Reading a nanobody interface with a cupin barrel protein

The starting design is a nanobody modelled against a Cupin 2 conserved barrel domain-containing protein from Chloroflexota, with all three CDR loops on a site made mostly of strands. Every structure and binding effect described here is computed, not measured.

Target: MYDKASSELMIDNNDVRIMIWSFEANQSTGLHKHEYDYVVVPCKTGQLNIITENENMTSDLIIHQPYHRKKGVEHEVVNNGDSFMQFIEIEIKS

Starting nanobody: QVQLVESGGALVQPGGSLRLSCAASGFTFSYGIMRWYRQAPGKEREWVAGIGAFGQDIKYEDSVKGRFTISRDDARNTVYLQMNSLKPEDTAVYYCAKLVMRGYDKRKDYWGQGTQVTVSS

The predicted pose of the binder on its target:
Amino acid sequence: MYDKASSELMIDNNDVRIMIWSFEANQSTGLHKHEYDYVVVPCKTGQLNIITENENMTSDLIIHQPYHRKKGVEHEVVNNGDSFMQFIEIEIKS
Amino acid sequence: QVQLVESGGALVQPGGSLRLSCAASGFTFSYGIMRWYRQAPGKEREWVAGIGAFGQDIKYEDSVKGRFTISRDDARNTVYLQMNSLKPEDTAVYYCAKLVMRGYDKRKDYWGQGTQVTVSS
């Protein structure tokens, strides 16, 4: 059982939706499906777990090293570590 | 806990000016999208203006463009609405709102109690 991670909606317009996600230990986004392609910009180096129907994997995030993902992924992002984690997520609506 | 307190509403004559303030607490203010809404007697609450994180992505409802200016002072956790060239149809209770996404699918808007603006001779 995970507590809910926090988020702030920073920009939401016709072109993009930008959020910042903050995870204390044992916090989770909950299960969600991405309706848009998106970019993640880590604000801190560390690890998060990505849980899908078929797997639970550890993702290594490195500060200021962004990555891109295609829409349609259904997963849960969890901080199983002992330290705070944070990233900015940019959804591309076009 | 998010708290929003509007102030600055008054009775003014047509053509006058007024600045509304909204003091905010309970979140990282500079990250948050802030909006102003208004509700005239007998009408639905309508969006007036919005401002995104760090003062980006400023938008206005068509009827107030060129007359109203939204701004924010992130050091003081305050959003403003400068209203110029006021018209009787601007008479309404003005509300400050914080737009929040809780998770990816749930949106929750936090509202202040409102401040009354009356434009009358």

Numbering runs sequentially along each chain, not by an antibody scheme. Binder Ile33 and Ala53 make backbone-to-backbone hydrogen bonds with target Leu9 and Met10, respectively. Binder Lys98 pairs with target Glu8, while binder Tyr104 lies against target Trp21, His32, His34 and Glu89. Each step makes substitutions in the baseline, the best nanobody so far, and is compared with it.

1. In CDR3, p.Lys98Ser replaces the lysine that forms a salt bridge with target Glu8. The variant ranks far worse. It cannot be placed reliably on the target, probably because short, neutral serine cannot supply the charge pairing.

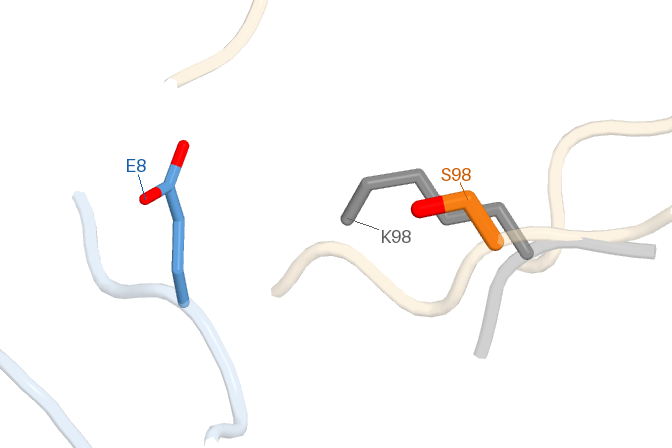
Close-up of p.Lys98Ser with target Glu8, showing the old side chain in gray, the new in orange and the target in blue. Only one of the repeated predictions is pictured each time, with dashes for its possible hydrogen bonds; the text counts only contacts that most of the models share.

2. The CDR3 substitution p.Leu99Pro changes a residue resting against target Leu9. Predicted binding is improved, and this becomes the baseline. Proline keeps the contact and may help by restricting the loop's shape. Binder Phe27 gains packing with target Glu8, and binder Met101 with target Ser7 and Trp21, although binder Tyr104 loses some packing.

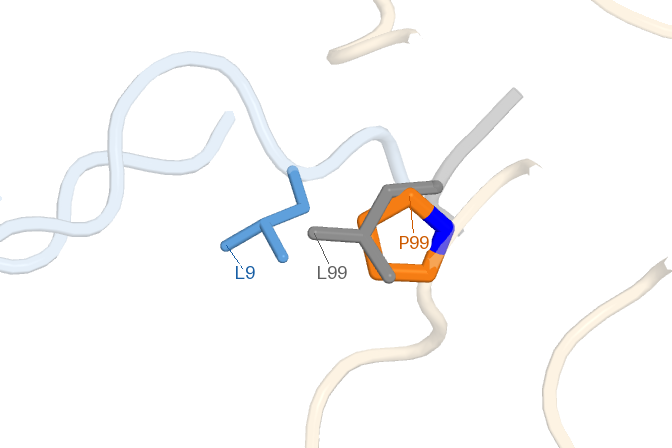
p.Leu99Pro beside target Leu9.

3. In CDR2, p.Gln56Met alters a glutamine that grazes target Ile11. The change is computed to be unfavorable. Methionine finds no lasting partner, but so faint a lost contact hardly explains the result.

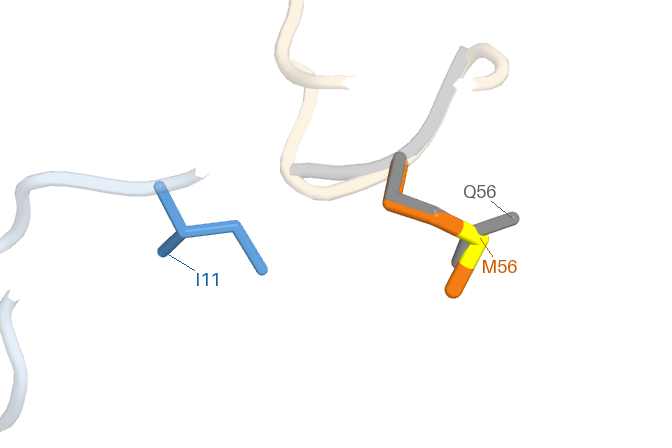
p.Gln56Met beside target Ile11.

4. This step combines p.Ile33Val in CDR1 with p.Gly52Ala in CDR2. The isoleucine lies along target Leu9 through Asp12, and the glycine brushes target Met10. The pair ranks worse. Valine keeps the backbone bond but loses target Asp12, while alanine meets target Ile11 and binder Asp57 loses that contact. Either substitution could be disturbing the fit.

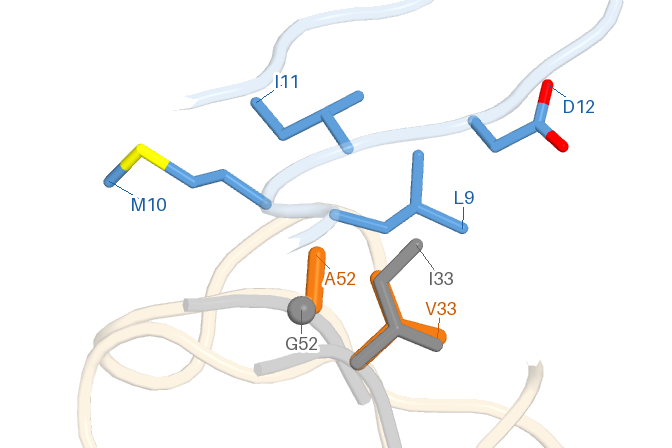
p.Ile33Val and p.Gly52Ala with target Leu9 through Asp12.

5. With p.Tyr31Ile, CDR1 exchanges a ring lying against target Glu8 and Ile20 for a branched chain. By the model, the variant is less likely to bind. Isoleucine contacts target Glu8 and Met10, and binder Phe54 loses its own contact with that methionine. Tyrosine's longer reach may suit this patch better.

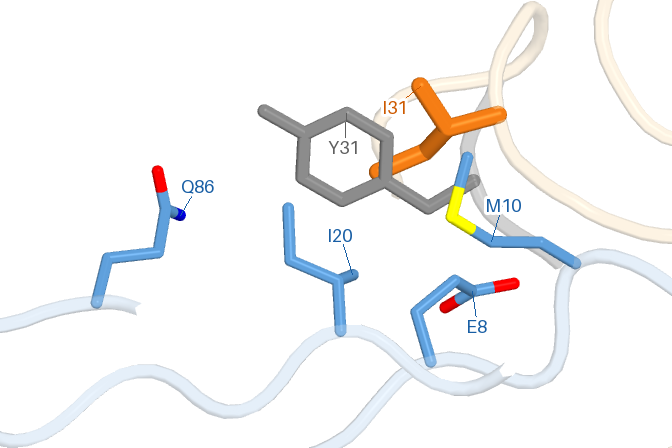
p.Tyr31Ile with target Glu8, Met10, Ile20 and Gln86.

6. Together, p.Ile33Tyr and p.Ala53Leu alter the residues whose backbones pair with target Leu9 and Met10. Predicted binding is greatly reduced. No dependable pose emerges. Extra bulk may keep the backbones apart, though neither substitution can be singled out.

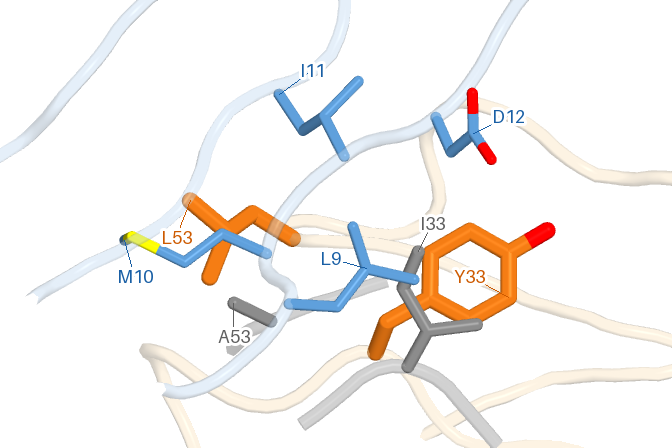
p.Ile33Tyr and p.Ala53Leu with target Leu9 through Asp12.

7. Here p.Ile33Val, along target Leu9 through Asp12, accompanies p.Asp57Arg in CDR2, where aspartate touches target Ile11 and hydrogen-bonds to target Asn13. The variant ranks far worse, and its placement is uncertain. Valine also appears in the milder step 4, so suspicion falls on arginine's size and reversed charge, without proof.

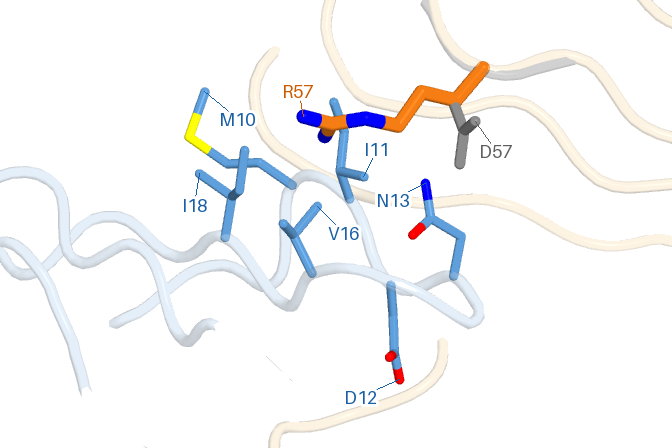
p.Asp57Arg near target Ile11, Asp12 and Asn13, with the variant laid onto the earlier design's pose.

8. In CDR3, p.Arg102Val changes a residue linked to target Arg17 by a backbone hydrogen bond. Predicted binding is reduced. Valine only skims target Lys4, and binder Tyr31 loses target Glu8 and Ile20, suggesting a shift that spreads beyond CDR3.

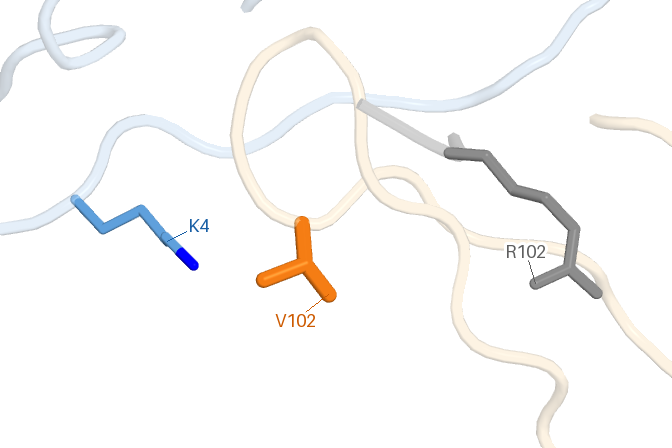
p.Arg102Val near target Lys4, with the old binder laid onto the new pose.

9. This step pairs p.Gly32Ala in CDR1 with p.Lys108Tyr in CDR3. The glycine lightly touches target Glu8 and Leu9, and the lysine has no regular partner. The variant ranks better, and both substitutions join the baseline. Their own contacts stay much the same, but binder Tyr104 gains a hydrogen bond to target Trp21 and packing with target His34 and Glu89, while binder Met101 and Arg102 lose contacts. Either substitution may act indirectly, through loop shape.

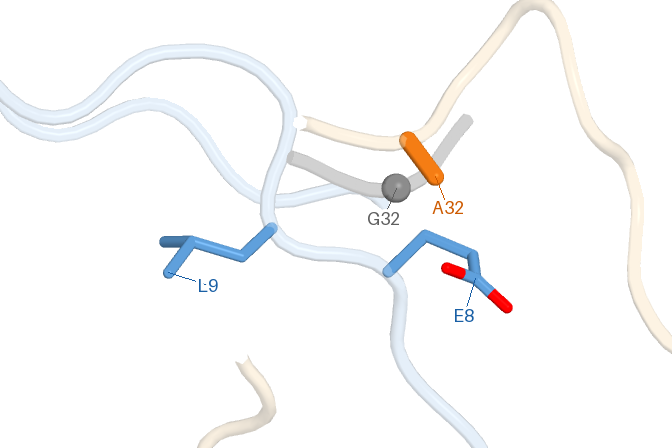
p.Gly32Ala with target Glu8 and Leu9.

10. The substitutions p.Phe27Lys in CDR1 and p.Phe54Tyr in CDR2 replace rings that, respectively, graze target Glu8 and rest on target Met10. They are computed to be strongly unfavorable. Lysine forms a salt bridge with target Glu24, tyrosine holds no contact, and binder Met101 leaves target Leu9. The new charge pair apparently cannot offset the lost hydrophobic packing.

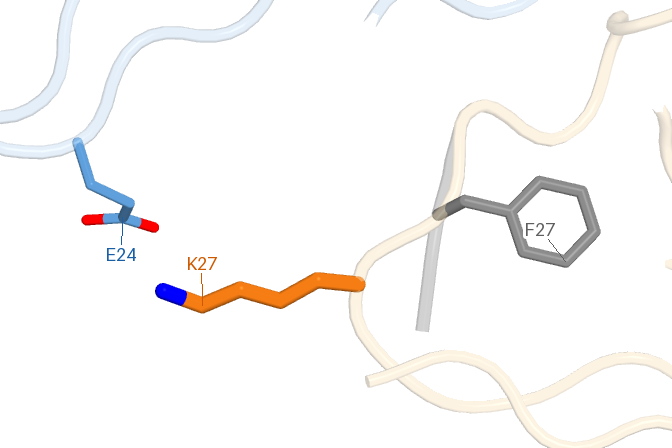
p.Phe27Lys near target Glu24, with the old binder laid onto the new pose.

11. With p.Ile33Leu, an isomer replaces the side chain spanning target Leu9 through Asp12. Predicted binding is essentially unchanged, and the baseline keeps isoleucine. Leucine retains only the backbone bond and packing with target Leu9, which suggests that these matter most here.

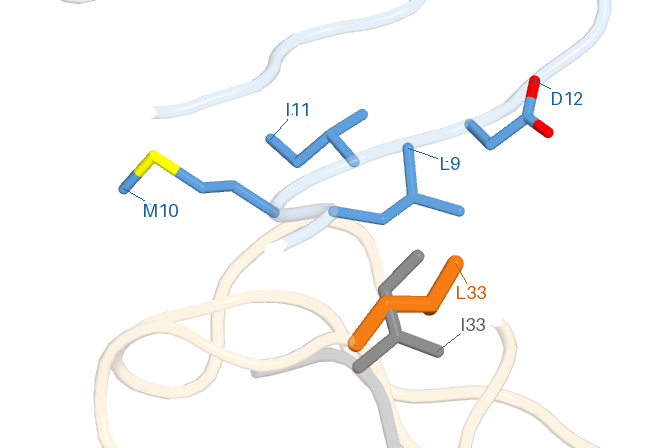
p.Ile33Leu with target Leu9 through Asp12.

12. Next, p.Tyr31Ile, at the contact with target Glu8 and Ile20, comes with p.Tyr104Trp in CDR3. Binder Tyr104 sits among target Trp21, His32, His34 and Glu89, hydrogen-bonding to target Trp21, Glu89 and, through the backbone, Arg17. The pair ranks worse. Tryptophan keeps the packing without those bonds, and isoleucine again trades target Ile20 for Met10. Since p.Tyr31Ile ranks worse alone in step 5, tryptophan's share is unclear.

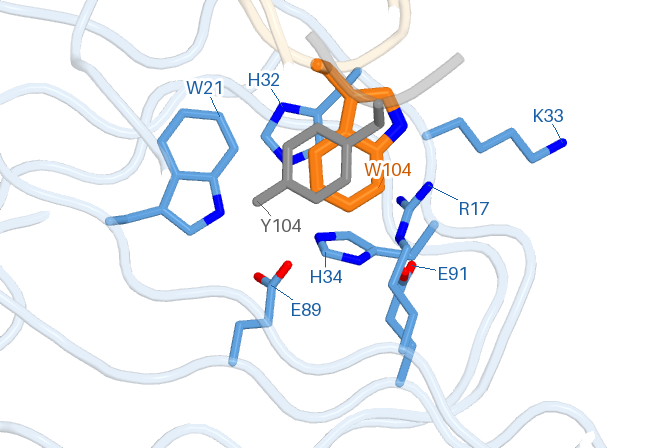
p.Tyr104Trp with target Arg17, Trp21, His32, His34 and Glu89.

13. The substitution p.Pro99Glu replaces the proline against target Leu9. The model finds this variant less likely to bind. Glutamate keeps the contact, but a flexible, charged residue probably suits both the loop and its nonpolar neighbor less well.

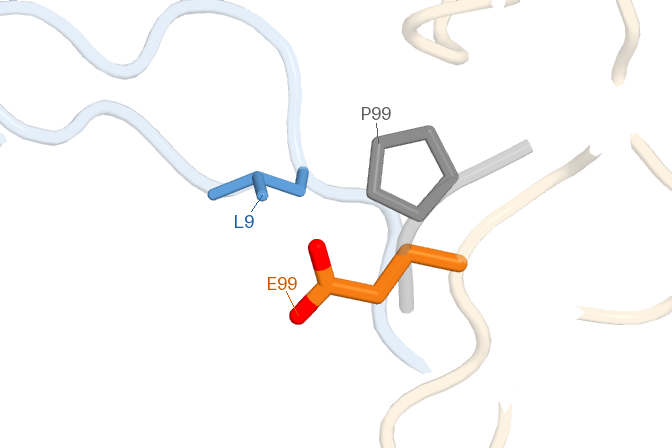
p.Pro99Glu beside target Leu9.

14. In CDR3, p.Lys106Tyr accompanies p.Arg107Leu. The lysine has no persistent contact, while the arginine forms a salt bridge with target Asp12 but lies near the like-charged target Arg17. The pair is computed to be favorable and enters the baseline. Neither new side chain holds onto the target. Elsewhere, binder Ala32 settles against target Glu8, binder Lys59 hydrogen-bonds to the backbone of target Asp12, and binder Gly103 gains a backbone bond to target Ser7. Relief of charge repulsion is a plausible reason, though neither substitution is tested alone.

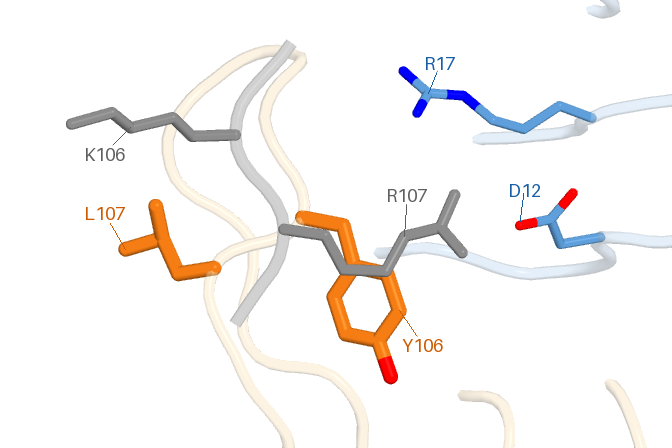
p.Arg107Leu and p.Lys106Tyr with target Asp12 and Arg17.

15. With p.Ile33Phe, a ring replaces the isoleucine now touching target Leu9, Met10 and Ile11. Predicted binding is sharply reduced. Phenylalanine keeps these contacts and the backbone bond, but binder Tyr31 loses target Glu8 and binder Lys59 loses target Asp12. The ring may be too bulky for its neighbors to stay seated.

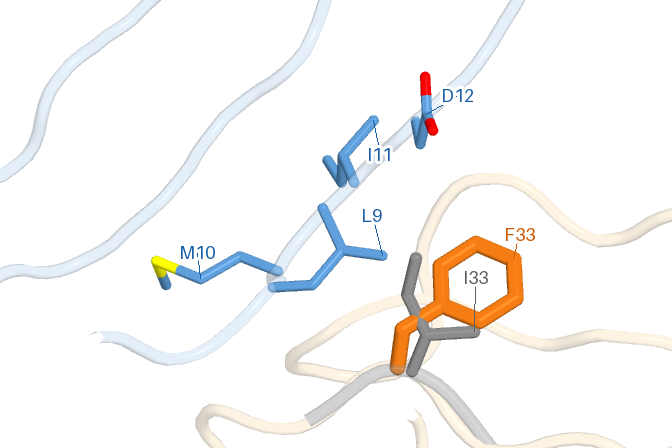
p.Ile33Phe with target Leu9 through Asp12.

16. This step combines p.Phe27His, at a glancing contact with target Glu8, and p.Phe54Leu, at the contact with target Met10. It ranks far worse. Without a trustworthy pose, contacts cannot show which substitution is responsible.

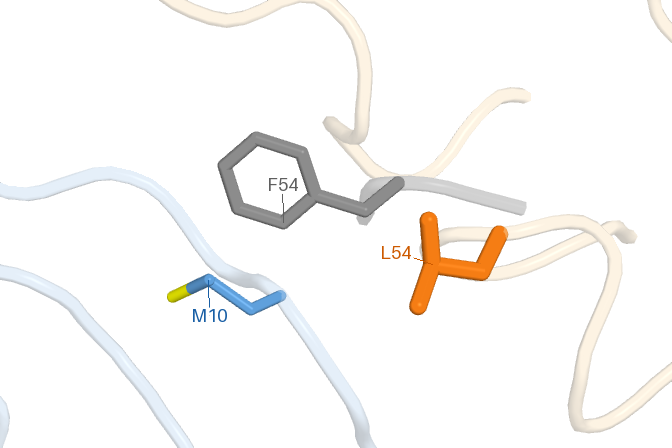
p.Phe54Leu beside target Met10.

17. On its own, p.Phe54Met replaces the ring lying on target Met10. The variant is less likely to bind, by the model. The new side chain keeps no stable contact, suggesting that a flat, nonpolar ring covers this spot better than a flexible chain.

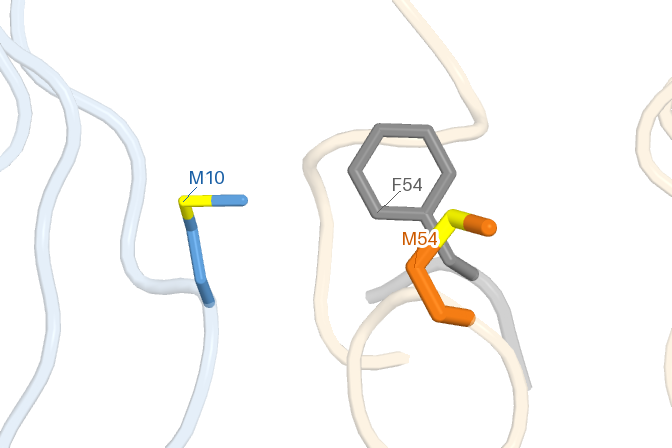
p.Phe54Met beside target Met10.

18. Here p.Ala32Gly removes a methyl group at target Glu8, and p.Tyr106Ser changes a residue with no consistent partner. Predicted binding is reduced. Glycine only brushes the target, serine stays free of it, and the backbone bonds involving binder Lys59, Gly103 and Tyr104 disappear, despite gains elsewhere. Looser loops could explain this, through either substitution.

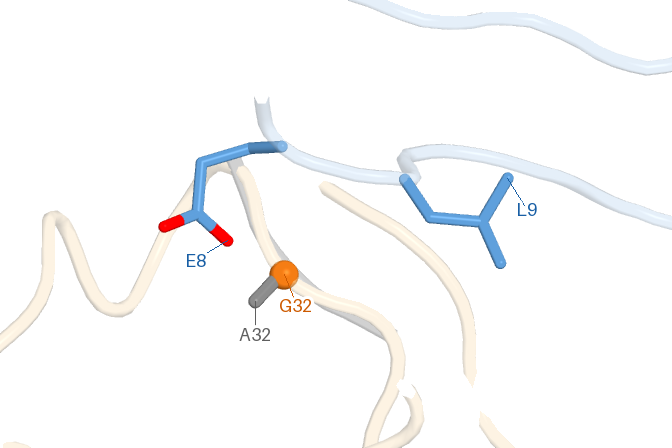
p.Ala32Gly with target Glu8 and Leu9.

19. The pair p.Ile33Gln and p.Gly103Ser alters the isoleucine against target Leu9 through Ile11 and the CDR3 glycine whose backbone bonds to target Ser7. It ranks worse. Both backbone bonds survive, and serine adds a hydrogen bond to the backbone of target Thr29. Polar glutamine loses the side-chain packing, which may outweigh that gain.

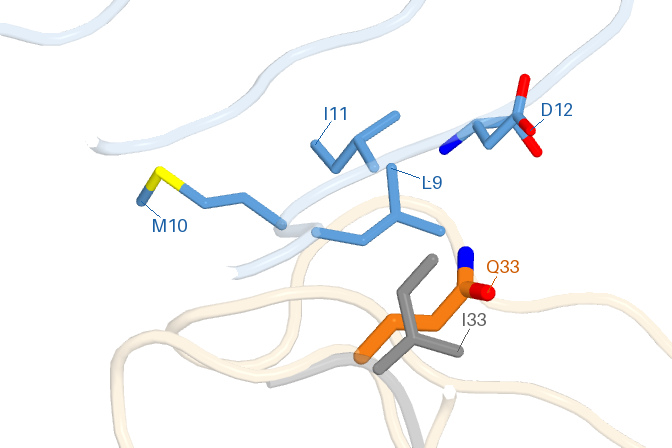
p.Ile33Gln with target Leu9 through Asp12.

The best design overall comes from step 14 and carries p.Gly32Ala, p.Leu99Pro, p.Lys106Tyr, p.Arg107Leu and p.Lys108Tyr. It ranks far better than the start, with a confidently predicted interface.

Final nanobody: QVQLVESGGALVQPGGSLRLSCAASGFTFSYAIMRWYRQAPGKEREWVAGIGAFGQDIKYEDSVKGRFTISRDDARNTVYLQMNSLKPEDTAVYYCAKPVMRGYDYLYDYWGQGTQVTVSS

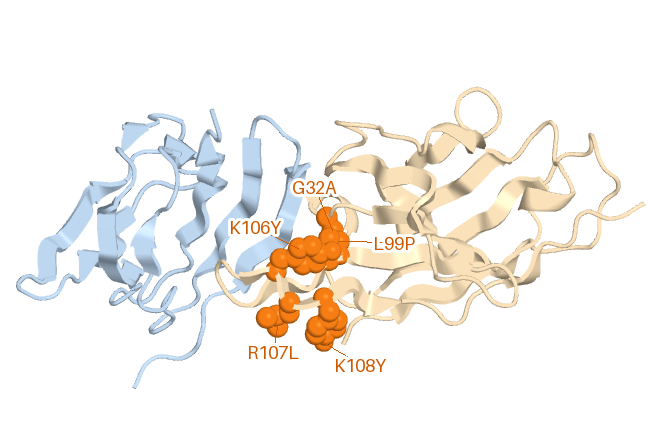
The final complex, with the target pale blue, the binder pale orange and side chains that differ from the start as orange spheres.

The predictions favor a binder that pairs its backbone with target Leu9 and Met10 through positions 33 and 53, then surrounds that strand with closely fitting nonpolar groups. Binder position 33 suits isoleucine or leucine, position 54 phenylalanine, position 31 tyrosine and position 99 proline. Binder Lys98 supplies the favored positive charge opposite target Glu8, and Arg102 is preferred to valine.

Evidence from paired substitutions is less certain, but it is consistent with keeping binder Ala32 and Ala53 small, Asp57 bonded to target Asn13, and Tyr104 among the target's aromatic residues and Glu89. It also points to less positive charge at binder positions 106 to 108. The predictions argue against aromatic bulk at binder position 33, glutamate at 99, and giving up either the ring on target Met10 or the salt bridge to target Glu8.